Supplementary Note: Sequential Swaps in a Nanobody Directed at a DUF7736 Domain-Containing Protein

The target is a DUF7736 domain-containing protein, and the binder is a nanobody; residues are numbered sequentially along each chain.

Target sequence: MNWKMTMEQLTQEQAIAFHDSGAWKQMGIRERAVFQMAQDRLCMPFSEFHKACEEVLGRPVYTHEFGMNRDGLQAELEGKAKAPTLEEILAMLPAEKTVVLMHNGE

Starting nanobody, the first baseline: QVQLQESGGGLVQPGGSLRLSCAASGSISSFYFMGWYRQAPGKQREPVAISLFLGLPMYAEPVKGRFTISRDNAQNKVYLQMNSLKPEDTAVYYCWLEDDDTGRESWGQGTQVTVSS

The predicted pose of the binder on its target:
Amino acid sequence: MNWKMTMEQLTQEQAIAFHDSGAWKQMGIRERAVFQMAQDRLCMPFSEFHKACEEVLGRPVYTHEFGMNRDGLQAELEGKAKAPTLEEILAMLPAEKTVVLMHNGE
Amino acid sequence: QVQLQESGGGLVQPGGSLRLSCAASGSISSFYFMGWYRQAPGKQREPVAISLFLGLPMYAEPVKGRFTISRDNAQNKVYLQMNSLKPEDTAVYYCWLEDDDTGRESWGQGTQVTVSS
């Protein structure tokens, strides 16, 4: 049974400095995913965070999962949850509602 | 392949302090996490504190503010400073290492911490 682990949050200035200095390059891949997931602010390029998550999880991670299912992704990284099915991932998409609205409205 | 050796456990009164140490040896990868888990009698092993490779700490809520994890990457060591100890902290404390590349875990043999009046 995994306890909830927490990390002290970097300030905006610290996050920007960490990102701009390239300090994240000195992290291992699993470390990048775990660290960035535990931070409210981006401390590295999003593309590097995304790539790290995909490498650790061994599966494609869709960009909308980070906005729509961040808690689920974190649980998956921590070994507390299974990967969602493709059907579950697609059901998260706000684009389906946008396409329906665009189609119906005009 | 990776050996972990703990030290620093013992018997202490409530409110007291202990410092645990752990040294890693063997085939250690370029990046790795180190930390401490504990297991009290009749309970599951639980994480206490984890240090990312760069030394950024994570703590379980029951120990936050009382325990401090630190590491020395040059010597492949991790430390746990335990202050304001409570009877609820009584457990076997295990040093833990996770290989960043593979996710493979390594465990020490454990060191007993007993907090009793």
């Amino acid at each position: 049974m995994n306890w909830k682990m927490t990390m002290e949050q970097l300030t905006q200035e610290q996050a920007i400095a960490f990102h701009d200095s390239g300090a994240w390059k000195q992290m291992g891949i699993r470390e990048r995913a775990v660290f960035q997931m535990a931070q409210d602010r981006l401390c590295m390029p999003f593309s590097e965070f995304h790539k790290a998550c995909e490498e650790v999880l061994g599966r494609p991670v869709y960009t909308h999962e980070f906005g729509m299912n961040r808690d689920g992704l974190q649980a998956e990284l921590e070994g507390k949850a299974k990967a969602p099915t493709l059907e579950e991932i697609l059901a998260m998409l706000p684009a389906e509602k946008t396409v329906v609205l665009m189609h119906n409205g005009e | 392949q990776v050996q972990l050796q703990e030290s620093g456990g013992g018997l202490v009164q409530p409110g007291g302090s202990l410092r645990l140490s752990c040294a890693a040896s063997g085939s250690i990868s370029s990046f790795y996490f180190m930390g401490w888990y504990r297991q009290a009698p009749g309970k599951q092993r639980e994480p206490v504190a984890i240090s990312l490779f760069l030394g950024l700490p994570m703590y379980a809520e029951p120990v936050k503010g009382r325990f401090t994890i630190s590491r020395d990457n040059a010597q492949n060591k991790v430390y746990l400073q335990m202050n304001s100890l409570k009877p609820e902290d009584t457990a076997v404390y295990y040093c833990w290492l996770e290989d960043d590349d593979t996710g493979r875990e390594s465990w020490g043999q454990g060191t007993q911490v007993t907090v009793s009046s």

Every structure and every binding effect described here is computed; none has been measured.

1. The first design carries L54A/G103P. In the baseline, binder L54 (CDR2) lies against target Q26 and M27 and forms a backbone hydrogen bond to target E31, while binder G103 (CDR3) has only marginal contact with target R30. Predicted affinity decreases sharply, and the baseline stands. A54 keeps the backbone bond and the M27 contact but loses Q26, and P103 has no lasting contact. The smaller alanine probably fills less of the space beside Q26, though the pair leaves each swap's share unknown.

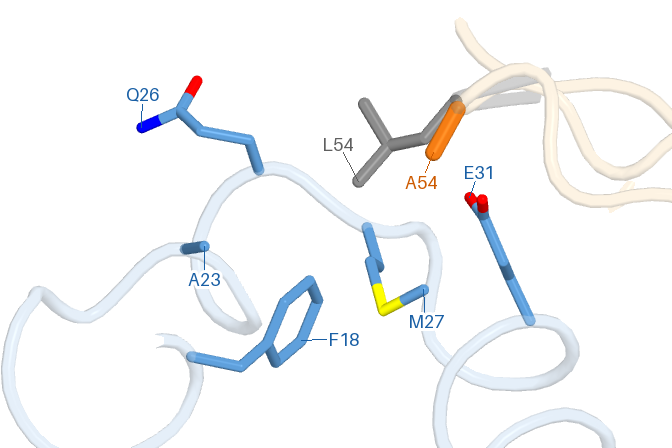
Close-up of L54A, with the old side chain in gray, the new one in orange and target residues F18, A23, Q26, M27 and E31 in blue. Dashes in these pictures mark polar contacts in a single prediction; the text counts only contacts that most of the models share.

2. The next design joins F31V/F53V. Binder F31 (CDR1) rests on target M27 and G28; binder F53 (CDR2) reaches target E31 through a backbone hydrogen bond only. Predicted affinity decreases, so neither swap is kept. V31 touches G28 alone. V53 retains its backbone bond and now also lies against E31, but neighboring L54 gives up its own backbone bond to E31 and turns toward target F18. Valine is smaller than phenylalanine, which may explain the lost M27 contact; the two effects cannot be separated.

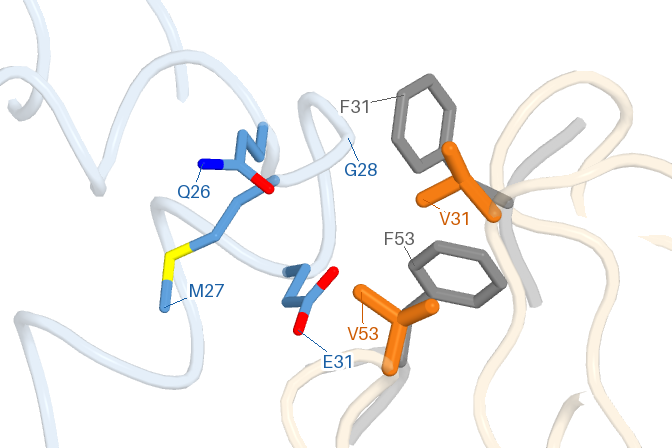
Close-up of F31V and F53V, with target residues Q26, M27, G28 and E31.

3. This design combines Y59Q/E98R. Binder Y59, at the end of CDR2, pairs backbone to backbone with target T6, and binder E98 (CDR3) makes slight contact with target R30. Predicted affinity falls by a large margin, and the baseline is unchanged. The model does not place either new residue reliably, so there are no new contacts to interpret. One plausible contributor is charge: R98 would put a positive side chain near the positive R30. The share due to Y59Q remains open.

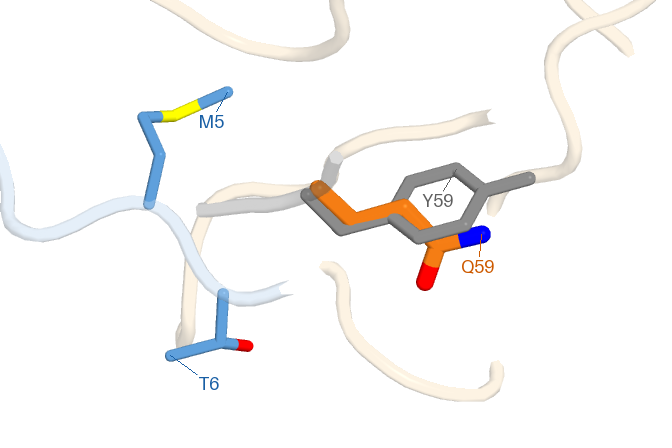
Close-up of Y59Q, laid onto the earlier design's pose, with target residues M5 and T6.

4. A single swap follows, F53R. Binder F53 contributes its backbone hydrogen bond to target E31, and its aromatic ring has no listed contact. Predicted affinity increases, and F53R is carried into the new baseline. R53 keeps the backbone bond, and its side chain adds a hydrogen bond to the backbone of target Q26. Nearby, binder G55 gains a backbone bond to E31, and L56 moves from target F35 to M7 and E8, while F31 loses M27 and L52 loses M7. A polar side chain probably suits this spot better than a greasy ring with no partner.

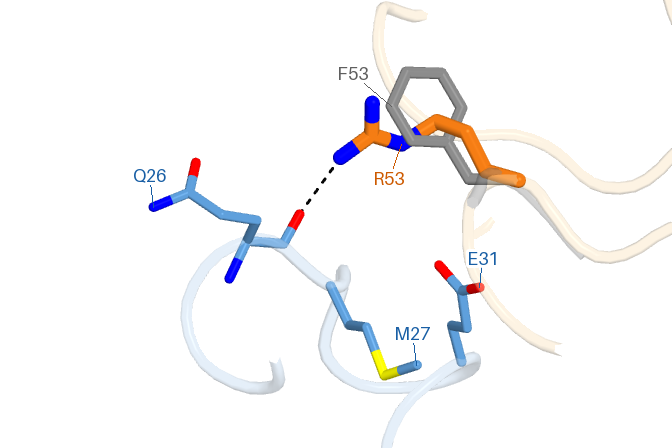
Close-up of F53R, with target residues Q26, M27 and E31.

5. Here the swaps are F33R/D100G. Binder F33 (CDR1) lies against target R30, E31 and V34. Binder D100 (CDR3) contacts G28 and R30, its side chain hydrogen-bonds to the backbone of I29, R30 and E31, and its own backbone bonds to R30; its negative charge also sits near that of E31. Predicted affinity drops steeply, and both swaps are dropped. Neither new residue is placed with confidence. Glycine has no side chain to replace the aspartate's bonds, and R33 would bring positive charge toward R30; either could contribute.

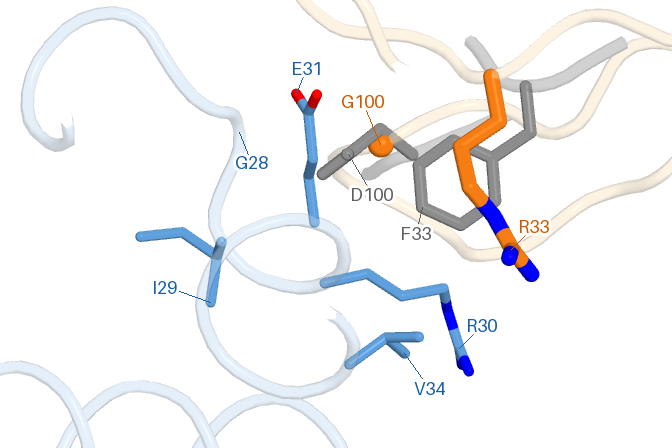
Close-up of D100G and F33R, with target residues G28, I29, R30, E31 and V34.

6. F33L/R53I come next. Binder F33 still covers target R30, E31 and V34, and binder R53 holds the Q26 backbone with its side chain and E31 with its backbone. The result is a large decrease in predicted affinity, and the baseline remains. L33 touches only E31. I53 keeps the backbone bond and lies against E31 but cannot hydrogen-bond to Q26 through its side chain. Binder L54 and G55 both lose their backbone bonds to E31, and E46 loses its bond to target W3. Leucine's smaller, non-aromatic side chain may cover this patch poorly, but the blame cannot be divided.

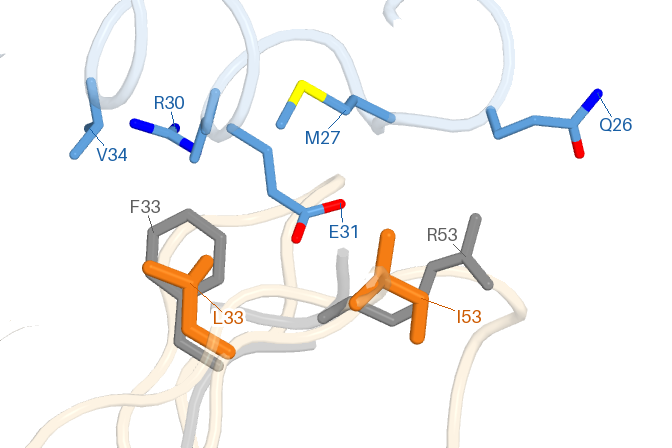
Close-up of R53I and F33L, with target residues Q26, M27, R30, E31 and V34.

7. In this design the only swap is S30R. Binder S30 (CDR1) has no lasting contact with the target. Predicted affinity decreases, and S30 is retained. R30 of the binder likewise finds no lasting contact, and no other contact changes. The modelled interface therefore does not explain the loss.

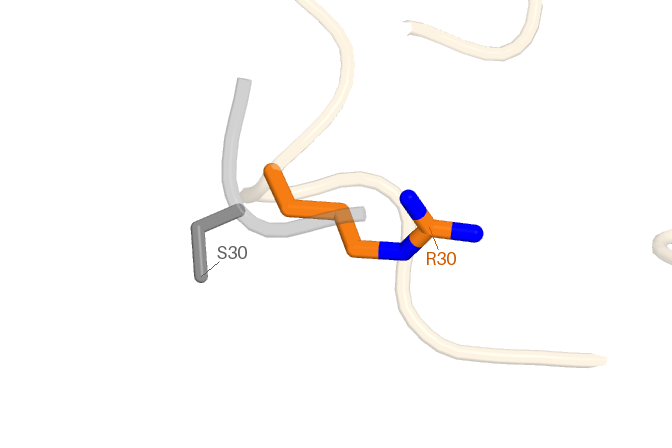
Close-up of S30R, with no target residue close enough to be drawn.

8. F31K/E98M are introduced together. Binder F31 now lies against target G28 only, and binder E98 still grazes target R30. Predicted affinity increases, and both swaps join F53R in the baseline. K31 makes slight contact with Q26 and G28, and M98 touches R30 no more firmly than E98 did. Binder L52 regains target M7, while E46 loses its hydrogen bond to W3 and P62 its contact there. These modest changes do not clearly account for the gain, and nothing shows which swap matters more.

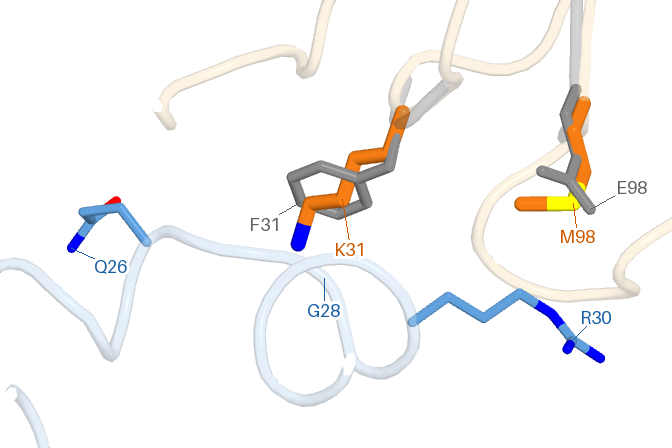
Close-up of F31K and E98M, with target residues Q26, G28 and R30.

9. Position 59 returns, alone this time, with Y59V. Binder Y59 is joined to target T6 through backbone-to-backbone hydrogen bonding. Predicted affinity is essentially unchanged, and the baseline keeps its tyrosine. V59 preserves the backbone pairing with T6; elsewhere, binder L56 also touches F35 and P62 touches W3. Because the pairing runs through the backbone, it probably does not depend on the tyrosine side chain.

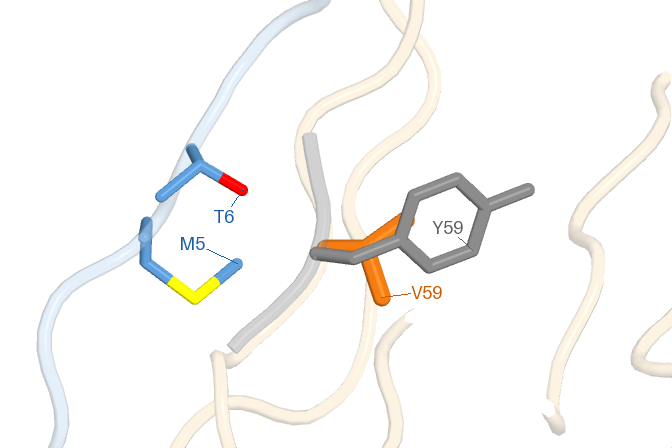
Close-up of Y59V, with target residues M5 and T6.

10. The swaps in this design are L56D/Y59N. Binder L56 (CDR2) lies against target M7 and E8, and binder Y59 keeps its backbone pairing with T6. Predicted affinity decreases greatly, leaving the baseline as it was. Neither D56 nor N59 has a reliable modelled position. An aspartate at 56 would replace a greasy side chain with a negative one beside the negative E8, a likely source of trouble, although the part played by Y59N is not isolated.

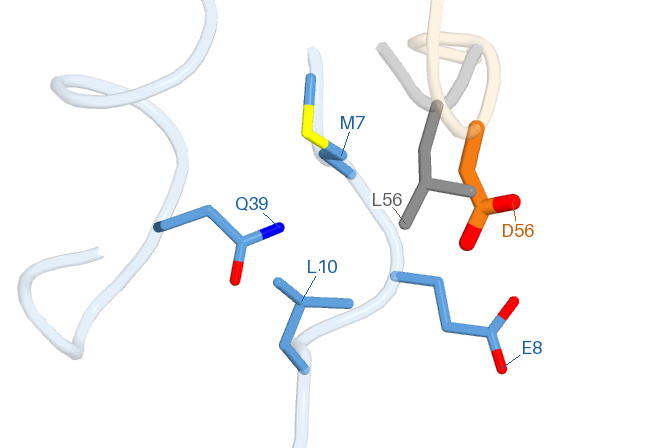
Close-up of L56D, laid onto the earlier design's pose, with target residues M7, E8, L10 and Q39.

11. T102P is tested by itself. Binder T102 (CDR3) forms a backbone hydrogen bond to target R30. Predicted affinity falls heavily, and T102 stays. P102 nevertheless keeps that bond. Away from the swap, binder R53 exchanges its bond to the Q26 backbone for a salt bridge with E31, G55 loses its backbone bond to E31, and L56 trades M7 for F35. The contacts at 102 do not explain so large a loss; proline's rigidity may strain the loop.

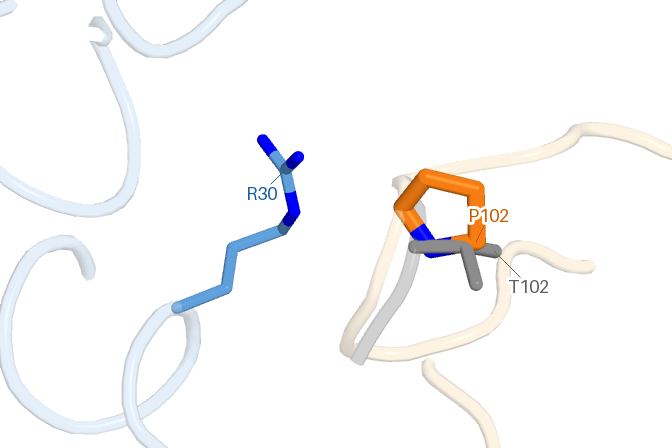
Close-up of T102P, with target residue R30.

12. R53S replaces the arginine gained earlier. Binder R53 bonds to the Q26 backbone with its side chain and to target E31 with its backbone. Predicted affinity holds about level, and R53 remains in the baseline. S53 keeps only the backbone bond to E31, while binder K31 now hydrogen-bonds to the backbone of Q26. L54 and L56 gain contacts with E31 and F35 respectively, but L52 loses M7, L56 loses E8, and G55 loses its backbone bond to E31. Serine is also polar, which may be why this position tolerates it.

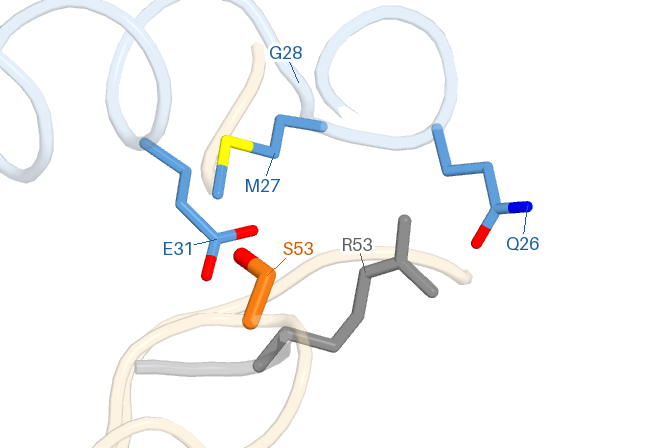
Close-up of R53S, with target residues Q26, M27, G28 and E31.

13. This design pairs M98W/D100K. Binder M98 touches target R30 only lightly, whereas binder D100 contacts G28 and R30 and bonds to the backbone of I29, R30 and E31. Predicted affinity decreases by a wide margin, and both swaps are discarded. Neither new side chain is modelled with confidence. Lysine reverses the charge at 100 and would face the positive R30, which is a probable liability; the effect of the bulky W98 cannot be judged separately.

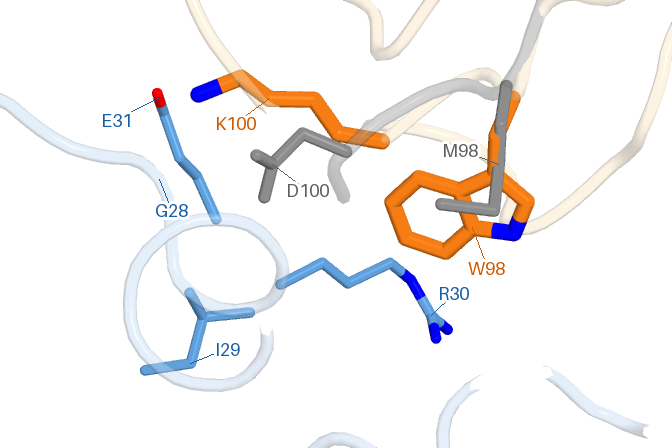
Close-up of D100K and M98W, laid onto the earlier design's pose, with target residues G28, I29, R30 and E31.

14. Y59W is the sole swap here. Binder Y59 again offers backbone pairing with target T6. Predicted affinity decreases, and the tyrosine is kept. W59 maintains the pairing, adds a side-chain hydrogen bond to T6 and lies against M7 and E8. In exchange, binder L52 loses M7, L54 loses Q26 and G55 loses its backbone bond to E31. The larger ring system may crowd its neighbors, so its own added contacts bring no predicted benefit.

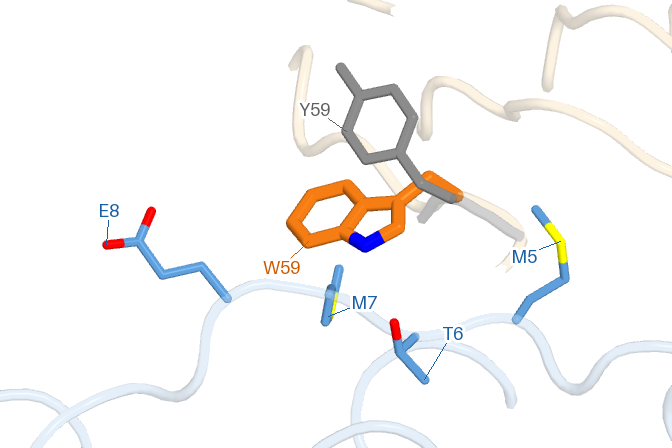
Close-up of Y59W, with target residues M5, T6, M7 and E8.

15. L54R puts a charged residue at a position seen in the first design. Binder L54 lies against target Q26 and M27 and bonds to E31 through its backbone. Predicted affinity barely moves, and the baseline keeps leucine. R54 retains all of these contacts; the only listed loss is that between binder L52 and M7. Arginine's long side chain probably covers Q26 and M27 much as leucine does.

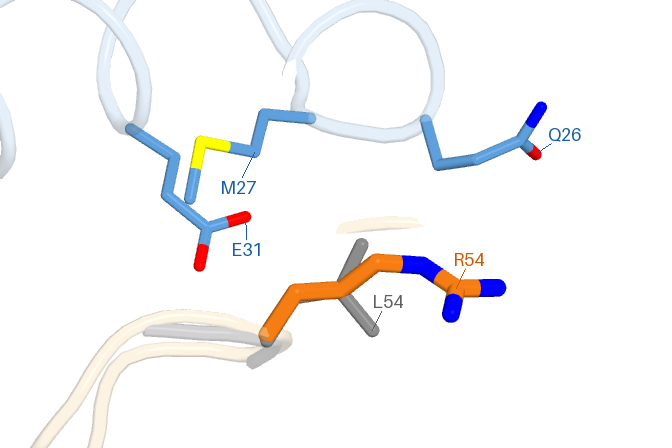
Close-up of L54R, with target residues Q26, M27 and E31.

16. L52V/T102I alter two loops at once. Binder L52 (CDR2) lies against target M7, E31 and F35, and binder T102 forms its backbone hydrogen bond to R30. Predicted affinity decreases strongly, and the baseline is untouched. V52 reaches only E31, and I102 loses the backbone bond, keeping slight contact with R30. Valine is shorter than leucine, a likely reason for the missing M7 and F35 contacts, but the two losses cannot be weighed separately.

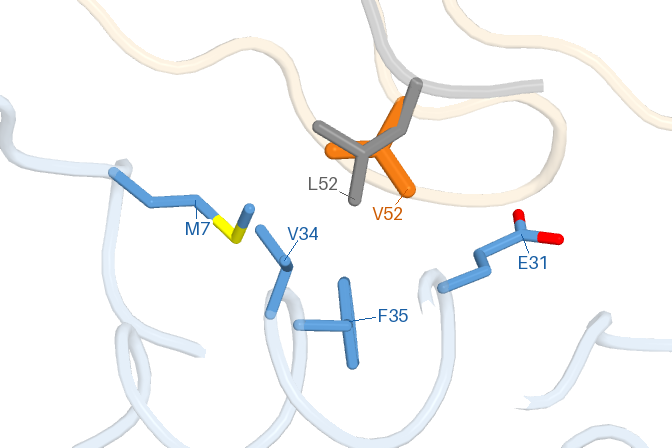
Close-up of L52V, with target residues M7, E31, V34 and F35.

17. D100W changes the CDR3 aspartate without any partner swap. Binder D100 still contacts target G28 and R30, with its side chain bonded to the backbone of I29, R30 and E31. Predicted affinity collapses, and D100 is retained. The tryptophan has no reliable modelled placement. It is much larger than aspartate and lacks its negative charge, so it probably cannot take over the same role beside R30.

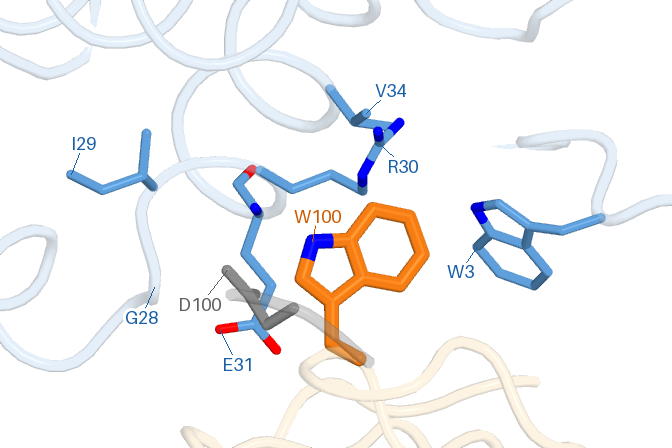
Close-up of D100W, with target residues W3, G28, I29, R30, E31 and V34.

18. G103Q revisits another position from the first design. Binder G103 has slight contact with target R30. Predicted affinity stays much the same, and glycine is kept. Q103 hydrogen-bonds to R30 and lies against it, and binder M98 now covers R30 as well. E46 and P62 recover their contacts with W3. Against this, D100 and T102 lose their backbone bonds to R30, and L52 loses M7. The gains and losses may roughly cancel.

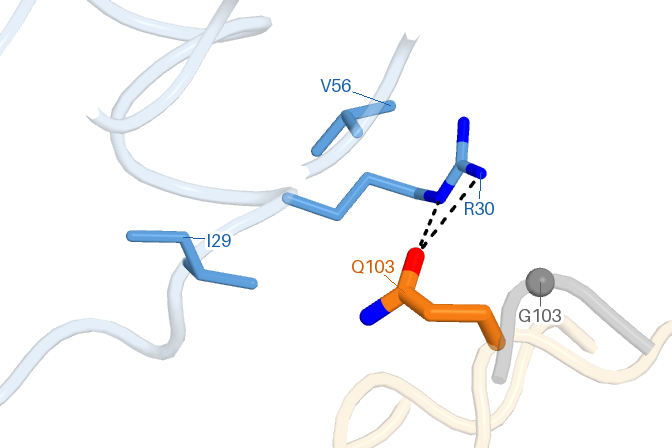
Close-up of G103Q, with target residues I29, R30 and V56.

19. The last design carries G55R. Binder G55 (CDR2) provides a backbone hydrogen bond to target E31. Predicted affinity decreases, and the glycine remains. R55 loses that bond and lies against F18, M27 and F35, while binder L54 gives up M27. A large, charged side chain among mostly greasy target residues is a plausible mismatch.

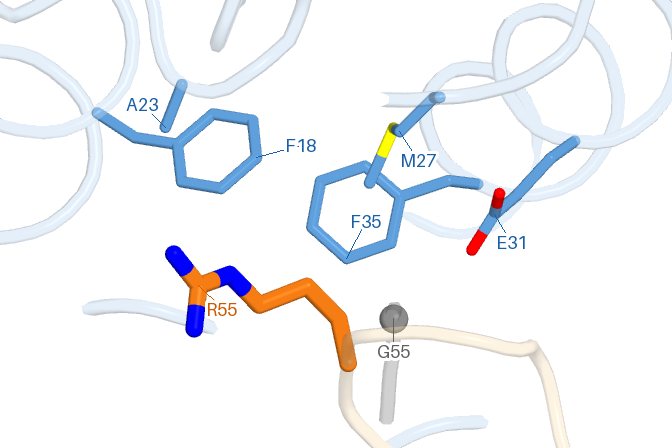
Close-up of G55R, with target residues F18, A23, M27, E31 and F35.

The best design overall is therefore the baseline set in paragraph 8, which carries F31K/F53R/E98M. Its predicted affinity is far higher than that of the starting nanobody, and its modelled interface is confident.

Final nanobody: QVQLQESGGGLVQPGGSLRLSCAASGSISSKYFMGWYRQAPGKQREPVAISLRLGLPMYAEPVKGRFTISRDNAQNKVYLQMNSLKPEDTAVYYCWLMDDDTGRESWGQGTQVTVSS

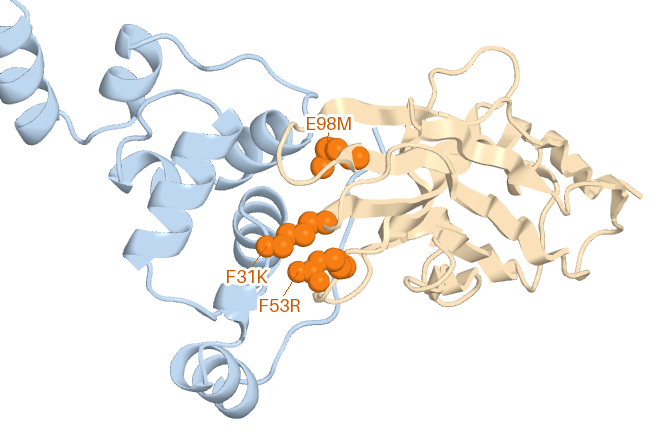
The whole final complex, with the target in pale blue, the binder in pale orange and the side chains that differ from the start as orange spheres.

Taken together, the predictions favor a binder that keeps a compact acid at 100, where aspartate meets target R30 and the backbone of residues 29 to 31. Every replacement there brings a large predicted loss, though only tryptophan is tested alone. They also favor greasy CDR2 side chains over target M7 and F35, supplied by L52 and L56, and an aromatic ring at 33 against R30, E31 and V34. Those three lessons are less certain, because each position changes only alongside another. P47, I50 and M58 also contact target M5, but no swap tests them.

Position 53 favors a polar side chain: arginine improves on phenylalanine, and serine does about as well, while valine and isoleucine appear only in weaker pairs. At 54, leucine and arginine perform alike; alanine fails only in company with G103P. At 59, the backbone pairing with target T6 matters more clearly than the ring, since valine is tolerated and tryptophan is not. Lysine at 31 and methionine at 98 help as a pair, with their separate merits unknown.

The predictions advise against arginine at 30 or 55 and proline at 102. Glutamine at 103 is neutral, while proline there is untested alone. They also caution against counting contacts as affinity: Y59W gains contacts of its own and still weakens predicted binding, and S30R weakens it with no contact change at all.